Design review of a minibinder against Nocardia carboxymuconolactone decarboxylase

Target sequence: MEARFKLFGNTVTTSFVKRLTMASKVVDESTLPEATYELVKIRASQINGCGYCTDMHTKDAAHAGESTVRINLVAAWREATVFTEPERAALALTEEATRLADGGHVSESTWEQIRKHYDDDQIGALLAAIAMINAWNRLNAIARTPAGDYVPGQWA

Starting binder, 63 residues: STKRQRIFASFLDWAKANQVPDGAKVARLRKAVDTKPILTDAESEGILDLAEKYGPEVLMYFQ

Structure prediction before any mutation:
């Protein structure tokens, strides 16, 4: 399978993704736990059906030491016993903010749990993280970027 | 972040091995990646500018 559009073979998309990469620095420098950031990226990517993003972020989580059981249960986190209350709040926010077009917005109960577990700067990082991964999900899903061959931690 | 800096290091090592024309900039930024826990915005932009110019495919790794 080959992508229908080469994201880095085009000046507009290359310049855009460079700036997205620079913008993501704010999340990397925040106090949002790295494990939580990976859960957000996995869940949004599953909901949006982004194969490349799901491939990358499940492999990156595993490379960083995330357990197989936690990775495999992200899609069913409501019934899982392996996520903390802050992680469950972040996953709920991610789902609701990713499914905006499905008629639901972020619920008050999800917002209350977010406010309970995260300070204002961490909430800002969550908003940025969700927006960023959704942007990447759209780019790769539209381009049909193939999934399966990602290797963590190496570019070349 | 360890992921961001690992990808930066890998790209800059590739750029050095391929003798891209901005060799002095590559060397300076490579040293910054080794010696600083957090890069400045200018350093990060500098690496991303090199990526855009010489190896834009690396940008896919920062998702």
């Amino acid at each position: 399978m080959e992508a229908r559009f080469k994201l880095f073979g085009n000046t507009v998309t290359t310049s855009f993704v460079k700036r997205l990469t620079m913008a993501s620095k704010v999340v990397d420098e925040s106090t949002l736990p790295e494990a939580t950031y990976e859960l957000v990226k996995i869940r949004a990517s599953q909901i949006n059906g982004c194969g490349y993003c799901t491939d990358m972020h499940t492999k990156d989580a595993a490379h960083a030491g995330e357990s197989t059981v936690r990775i495999n249960l992200v899609a069913a986190w409501r019934e899982a016993t392996v996520f903390t209350e802050p992680e469950r709040a972040a996953l709920a926010l991610t789902e609701e903010a990713t499914r905006l077009a499905d008629g639901g917005h972020v619920s008050e109960s999800t917002w209350e749990q977010i406010r309970k577990h995260y300070d204002d700067d961490q909430i800002g990082a969550l908003l940025a993280a969700i927006a960023m991964i959704n942007a990447w999900n759209r780019l790769n899903a539209i381009a049909r970027t193939p999934a399966g061959d990602y290797v963590p931690g190496q570019w070349a | 972040s360890t992921k961001r800096q690992r990808i930066f290091a890998s790209f800059l090592d590739w750029a050095k091995a391929n003798q891209v024309p901005d060799g002095a900039k590559v060397a300076r930024l490579r040293k910054a990646v080794d010696t600083k826990p957090i890069l400045t915005d200018a350093e990060s932009e500098g690496i991303l500018d090199l990526a855009e110019k010489y190896g834009p495919e690396v940008l896919m790794y920062f998702q």

The site on the decarboxylase includes a helical face running from Thr14 to Glu29, where Val17, Thr21 and Met22 lie among charged side chains. The starting binder covers this face largely with its third and fourth helices. Its C-terminal end reaches target Tyr52, Met56 and Trp136, while its first and fourth helices meet Trp155 in the target's tail. All structures and binding changes here are computed predictions, not measurements.

Trial 1 puts methionine in place of Arg4 and tyrosine in place of Phe8, both in the first helix, and predicted affinity holds about level. The arginine hydrogen bonds to target Thr21 and Ser24, packs against Lys25 and forms a salt bridge with Asp28, whereas methionine only grazes that patch. Binder position 8 makes no lasting contact either way. The arginine's polar network appears dispensable, and the starting design remains the running best.

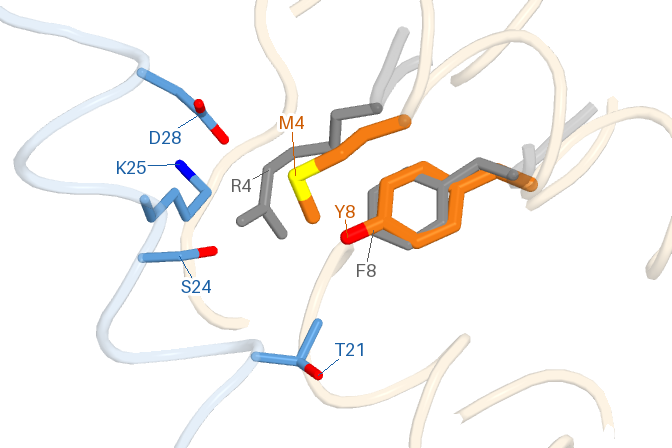
Methionine replaces Arg4 and tyrosine replaces Phe8, with target Thr21, Ser24, Lys25 and Asp28 in blue, old side chains in gray and new ones in orange. Only one of the repeated predictions is pictured each time, with dashes for its possible hydrogen bonds; some don't hold up in repeat predictions, and the text doesn't count them.

Trial 2, with glutamine in place of Lys3 and asparagine in place of Tyr61, underperforms in silico. Glutamine gives up the salt bridge to target Asp60. In the fourth helix, asparagine loses the tyrosine's packing against target Tyr150, Gln154 and Trp155, and only brushes Tyr52 and Met56. Either loss could account for the result, and neither change is kept.

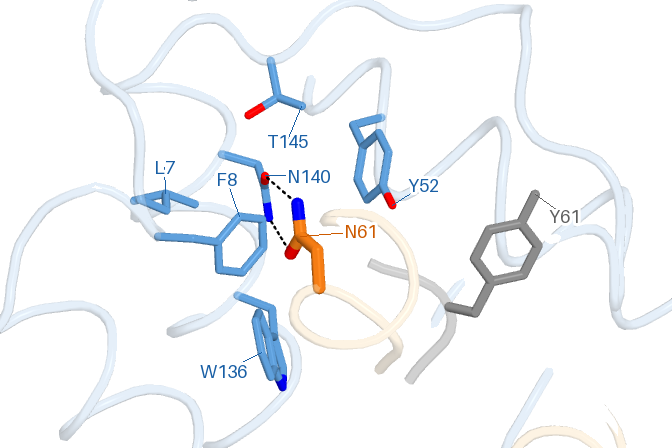
Asparagine replaces Tyr61, with the old binder overlaid on the new pose near target Leu7, Phe8, Tyr52, Trp136, Asn140 and Thr145.

In trial 3, leucine in place of Arg4 and glutamine in place of Leu48 are expected to reduce affinity. Leu4 retains only packing against target Thr21. Leu48, in the third helix, rests on target Lys18, Thr21 and Met22, and glutamine loses the Met22 contact. A polar amide probably suits this largely nonpolar spot poorly, though the change at position 4 may contribute. Both are dropped.

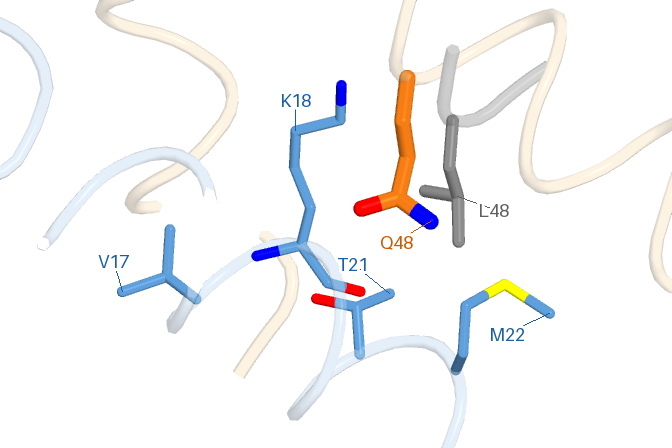
Glutamine replaces Leu48 beside target Val17, Lys18, Thr21 and Met22.

Trial 4 combines methionine in place of Arg4, arginine in place of Ile38 and tryptophan in place of Glu45, for a predicted gain. Met4 packs against target Thr21 and Lys25. Arg38, in a loop, keeps the contact with target Glu29 and brings a complementary charge. In the third helix, Glu45 hardly reaches target Met22, while tryptophan spreads over Lys18, Arg19 and Met22. A broad ring can cover both methionine and the carbon chains of basic residues, which makes it a plausible but unisolated source of the gain. All three changes enter the running best.

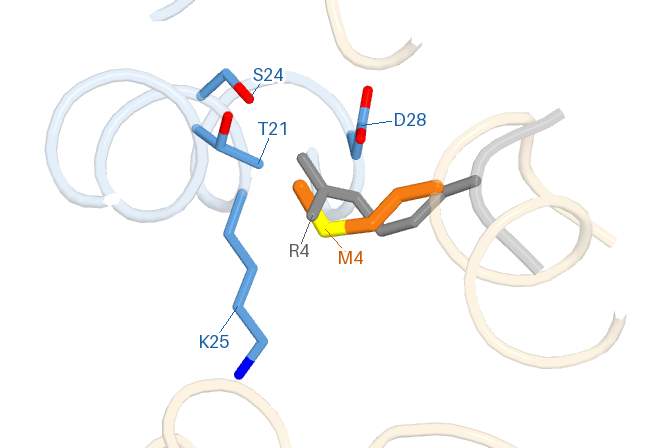
Methionine replaces Arg4 beside target Thr21, Ser24, Lys25 and Asp28.

Trial 5 introduces tyrosine in place of Ser10, isoleucine in place of Arg38 and histidine in place of Leu59, and predicted affinity falls. Tyr10 packs along target Gly153 to Trp155 but loses the serine's hydrogen bond to the Trp155 backbone. Ile38 still touches target Glu29, without a charge to offer. His59, in the fourth helix, keeps the contacts with target Val17 and Lys18 and adds a hydrogen bond to Thr21. That bond may not repay the cost of burying a polar ring. None of the three is retained.

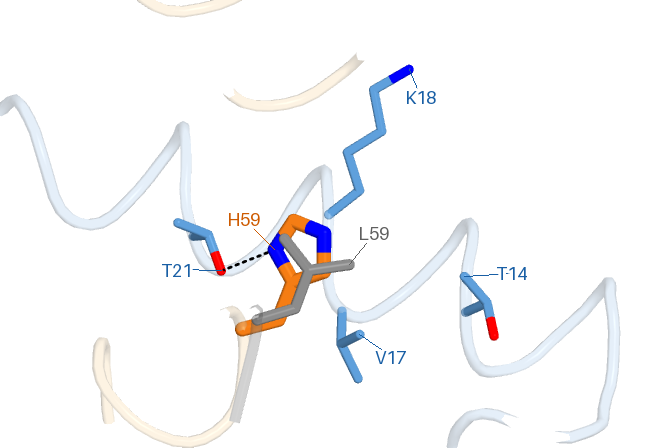
Histidine replaces Leu59 beside target Thr14, Val17, Lys18 and Thr21.

Trial 6 uses phenylalanine in place of Glu52 and histidine in place of Tyr61, with little change in predicted binding. Position 52, in the third helix, trades a salt bridge with target Lys18 for packing across Thr14, Ser15 and Lys18. His61 stays against target Tyr150 and Trp155 but loses Gln154, hydrogen bond included. Each ring may be an adequate substitute, or their effects may cancel. The running best stands.

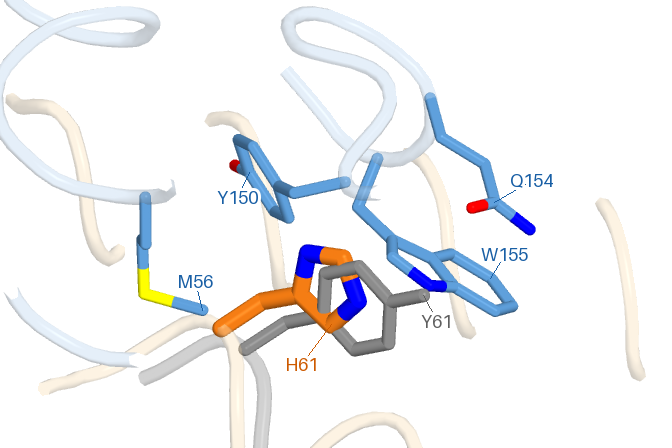
Histidine replaces Tyr61 near target Met56, Tyr150, Gln154 and Trp155.

In trial 7, alanine in place of Ser10 and phenylalanine in place of Leu59 are predicted to boost binding. Alanine, in the first helix, gives up the hydrogen bond to the backbone of target Trp155 and makes only light contact there. Phe59 keeps the leucine's packing on target Val17 and Lys18 and extends it to Phe8 and Thr21. The larger nonpolar ring plausibly fills this space better, although alanine could also help by favoring the helix. Both changes carry forward.

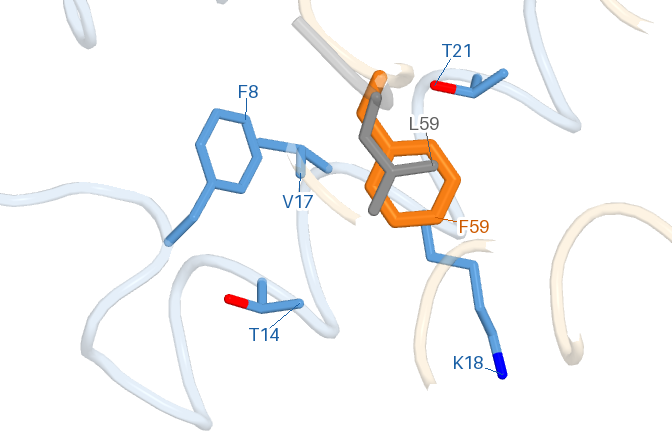
Phenylalanine replaces Leu59 among target Phe8, Thr14, Val17, Lys18 and Thr21.

Trial 8 brings asparagine in place of Trp14, methionine in place of Phe59 and tyrosine in place of Phe62, giving a predicted loss. Asn14 still meets target Trp155, with a much smaller side chain. Met59 keeps target Phe8, Val17 and Lys18 but loses Thr21, which Tyr62 touches just as Phe62 does. Removing two large rings may loosen the packing, though the contacts single out no cause. The changes are discarded.

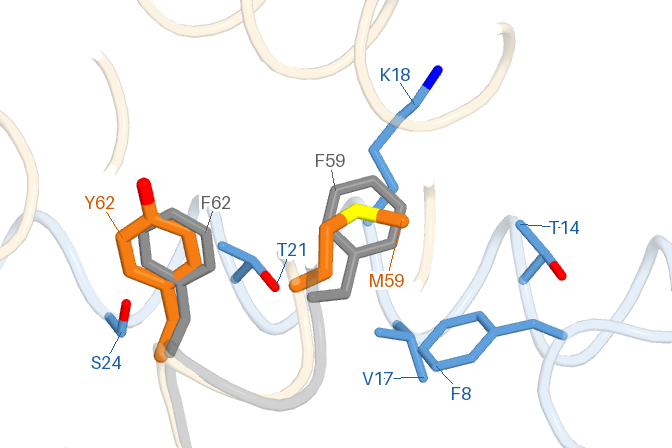
Methionine replaces Phe59 and tyrosine replaces Phe62 near target Phe8, Thr14, Val17, Lys18, Thr21 and Ser24.

With glutamate in place of both Leu48 and Phe62, trial 9 underperforms severely in silico. The binder cannot be placed reliably, so its new contacts are unknown. Both original side chains pack against target Thr21, and Leu48 also covers Lys18 and Met22. Putting carboxylates into this close packing would likely cost them their water and might disturb the binder's own fold. The running best is unchanged.

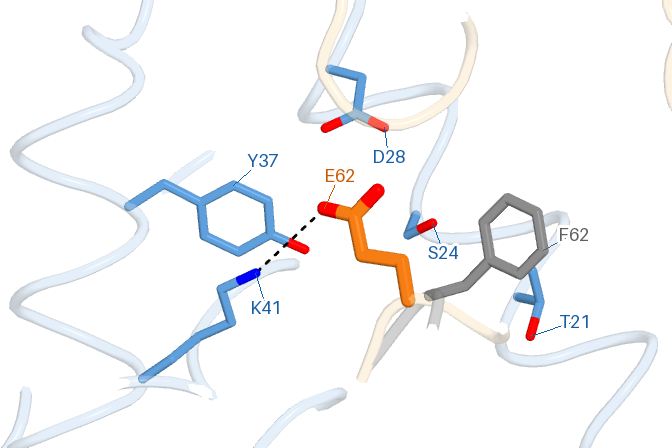
Glutamate replaces Phe62, shown with target Thr21, Ser24, Asp28, Tyr37 and Lys41.

Trial 10 has valine in place of Phe11 and leucine in place of Val58, and expected affinity stays much the same. Val11 loses steady contact with target Trp155, while Leu58, in the fourth helix, maintains its own. Several binder residues share that tryptophan, which may make one contact expendable. Neither change is adopted.

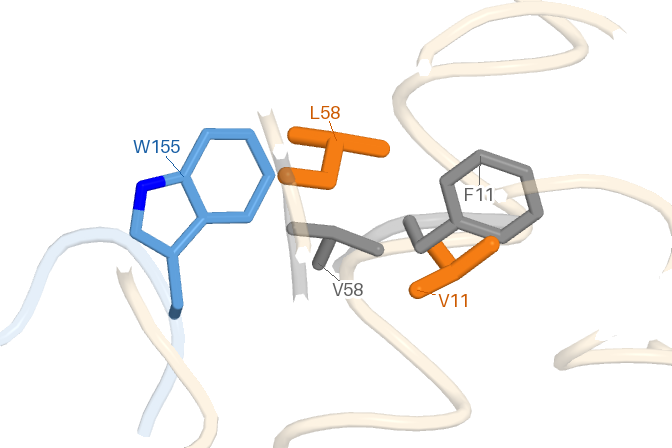
Leucine replaces Val58 and valine replaces Phe11, shown with target Trp155.

Trial 11, with asparagine in place of both Gly55 and Gln63, outperforms the running best in silico. Asn55, in a loop, grazes target Trp155, where glycine has no stable contact. At the C-terminus, Asn63 keeps the backbone hydrogen bond to target Lys41 and the packing on Met56 and Trp136. It lets go of Tyr52 and exchanges a hydrogen bond to Asn140 for one to His57, while binder Met60 now packs against target Asn140. The shorter amide may fit this recess better, though a contribution from Asn55 cannot be excluded. Both join the running best.

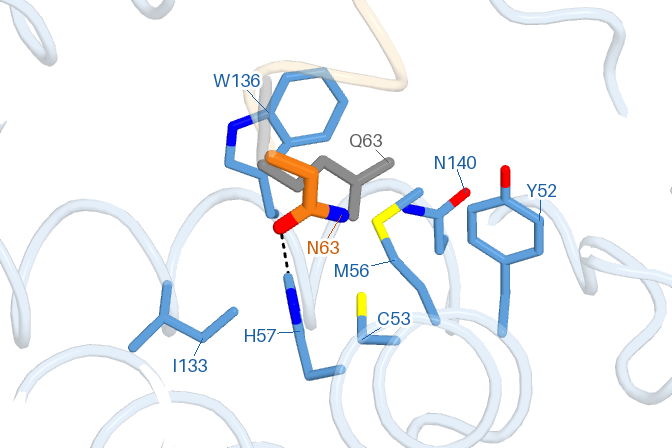
Asparagine replaces Gln63 among target Tyr52, Cys53, Met56, His57, Ile133, Trp136 and Asn140.

In trial 12, isoleucine in place of both Arg6 and Glu52 is predicted to diminish binding. Position 6, in the first helix, shifts its contact from target Ala156 to Trp155. Ile52 packs on target Thr14 and Lys18 but forfeits the salt bridge to that lysine. Phenylalanine loses the same bridge in trial 6 with no net predicted cost, so isoleucine may cover too little surface to compensate, or position 6 may be responsible. Both changes are set aside.

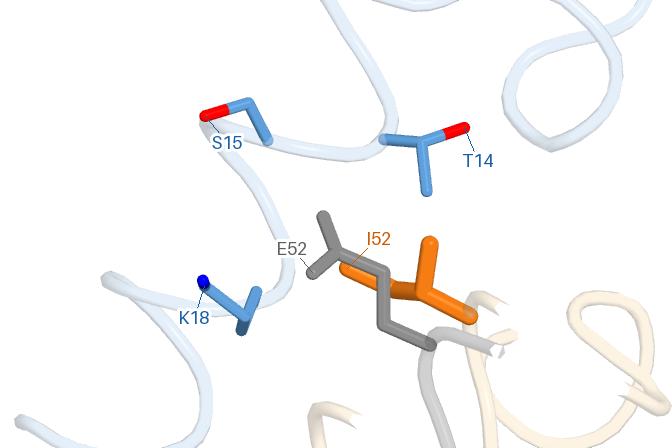
Isoleucine replaces Glu52 beside target Thr14, Ser15 and Lys18.

Trial 13 places lysine in place of Arg38 and leucine in place of Glu57, leaving predicted affinity essentially unchanged. Lysine still packs on target Glu29 but lacks the salt bridge that arginine makes in the running best. Leu57, in the fourth helix, touches target Phe8 as the glutamate does. Both positions seem tolerant, and the running best stays.

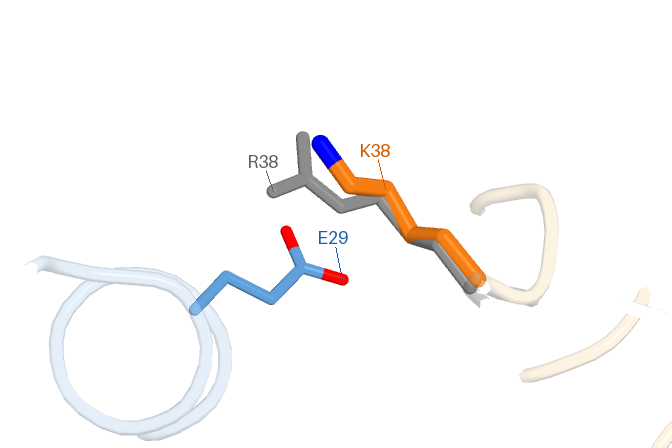
Lysine replaces Arg38 beside target Glu29.

Trial 14 restores arginine in place of Met4 and glutamate in place of Trp45, and the result is a predicted loss. Arg4 recovers its hydrogen bonds to target Thr21 and Ser24 and its salt bridge to Asp28, while binder Thr2 loses its hold on that aspartate. Glu45 only skims target Met22, leaving the tryptophan's contacts with Lys18 and Arg19 unreplaced. Since the arginine-to-methionine exchange appears neutral in trial 1, the missing tryptophan is the likelier cause. Met4 and Trp45 stay.

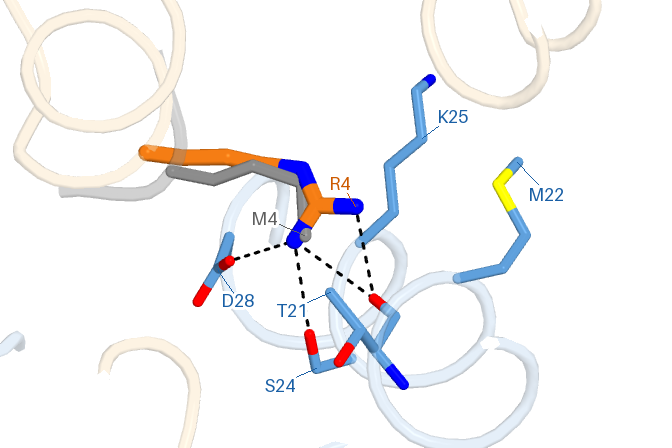
Arginine replaces Met4 near target Thr21, Met22, Ser24, Lys25 and Asp28.

Trial 15 combines leucine in place of Ile7, methionine in place of Leu48 and asparagine in place of Asp49, and predicted affinity falls sharply. Leu7 keeps the contact with target Trp155. Met48 loses target Met22, as glutamine does in trial 3, and Asn49 reduces a salt bridge with target Lys18 to a hydrogen bond. Binder Met4 also parts from target Asp28. Shape at position 48 and charge at 49 may both matter, but these modest shifts do not fully explain so large a drop. Nothing is carried forward.

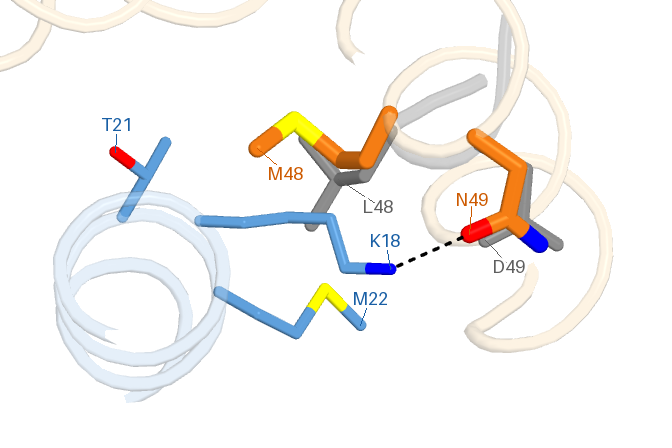
Methionine replaces Leu48 and asparagine replaces Asp49 beside target Lys18, Thr21 and Met22.

In trial 16, tyrosine in place of Phe59 and arginine in place of Asn63 are expected to reduce affinity. Tyr59 keeps the ring's contacts and also reaches target Thr21, but brings a hydroxyl into a largely nonpolar space. Arg63 adds packing on target Tyr52 and loses the hydrogen bond to His57, while binder Met60 loses target Asn140. Either the hydroxyl or the long charged side chain could be a poor fit, and neither is kept.

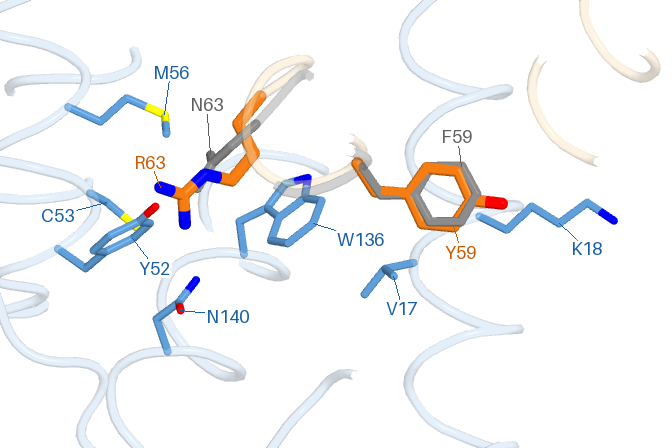
Arginine replaces Asn63 and tyrosine replaces Phe59 near target Val17, Lys18, Tyr52, Cys53, Met56, Trp136 and Asn140.

The best design overall comes from trial 11 and carries Met4, Ala10, Arg38, Trp45, Asn55, Phe59 and Asn63. It far outperforms the start in silico, and its interface is modelled with confidence.

Final binder: STKMQRIFAAFLDWAKANQVPDGAKVARLRKAVDTKPRLTDAESWGILDLAEKYNPEVFMYFN

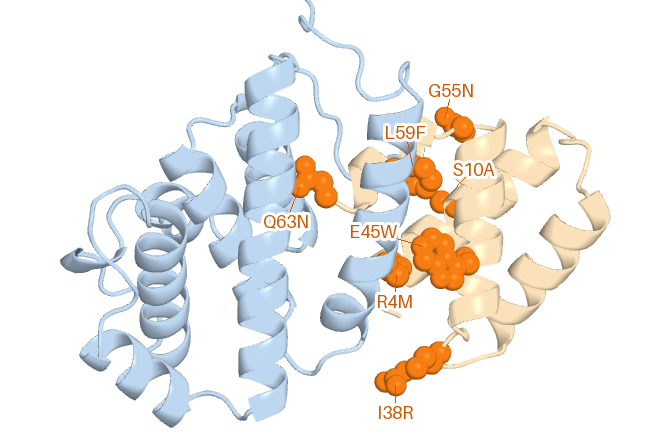
The final complex shows the target in pale blue and the binder in pale orange, with side chains that differ from the start as orange spheres.

The predictions favor broad nonpolar coverage of the target helix from Val17 to Met22, supplied by binder Trp45, Leu48, Phe59 and Phe62. They also favor keeping Asp49 opposite target Lys18, and either glutamate or a broad ring at binder position 52. Toward the target's Tyr150 and Trp155, the preference is for a ring at binder position 61, supported by Trp14. At the C-terminus it is for a short amide that can hydrogen bond to target His57, with binder Met60 packed against target Tyr52 and Trp136. The salt bridges from binder positions 4 and 38 appear optional.

The predictions weigh against replacing Leu48, even with methionine, against polar groups at position 59, and against a long basic residue at 63. Above all, they disfavor acids at positions 48 and 62 together. Because every trial combines changes, each preference for a single position remains an inference.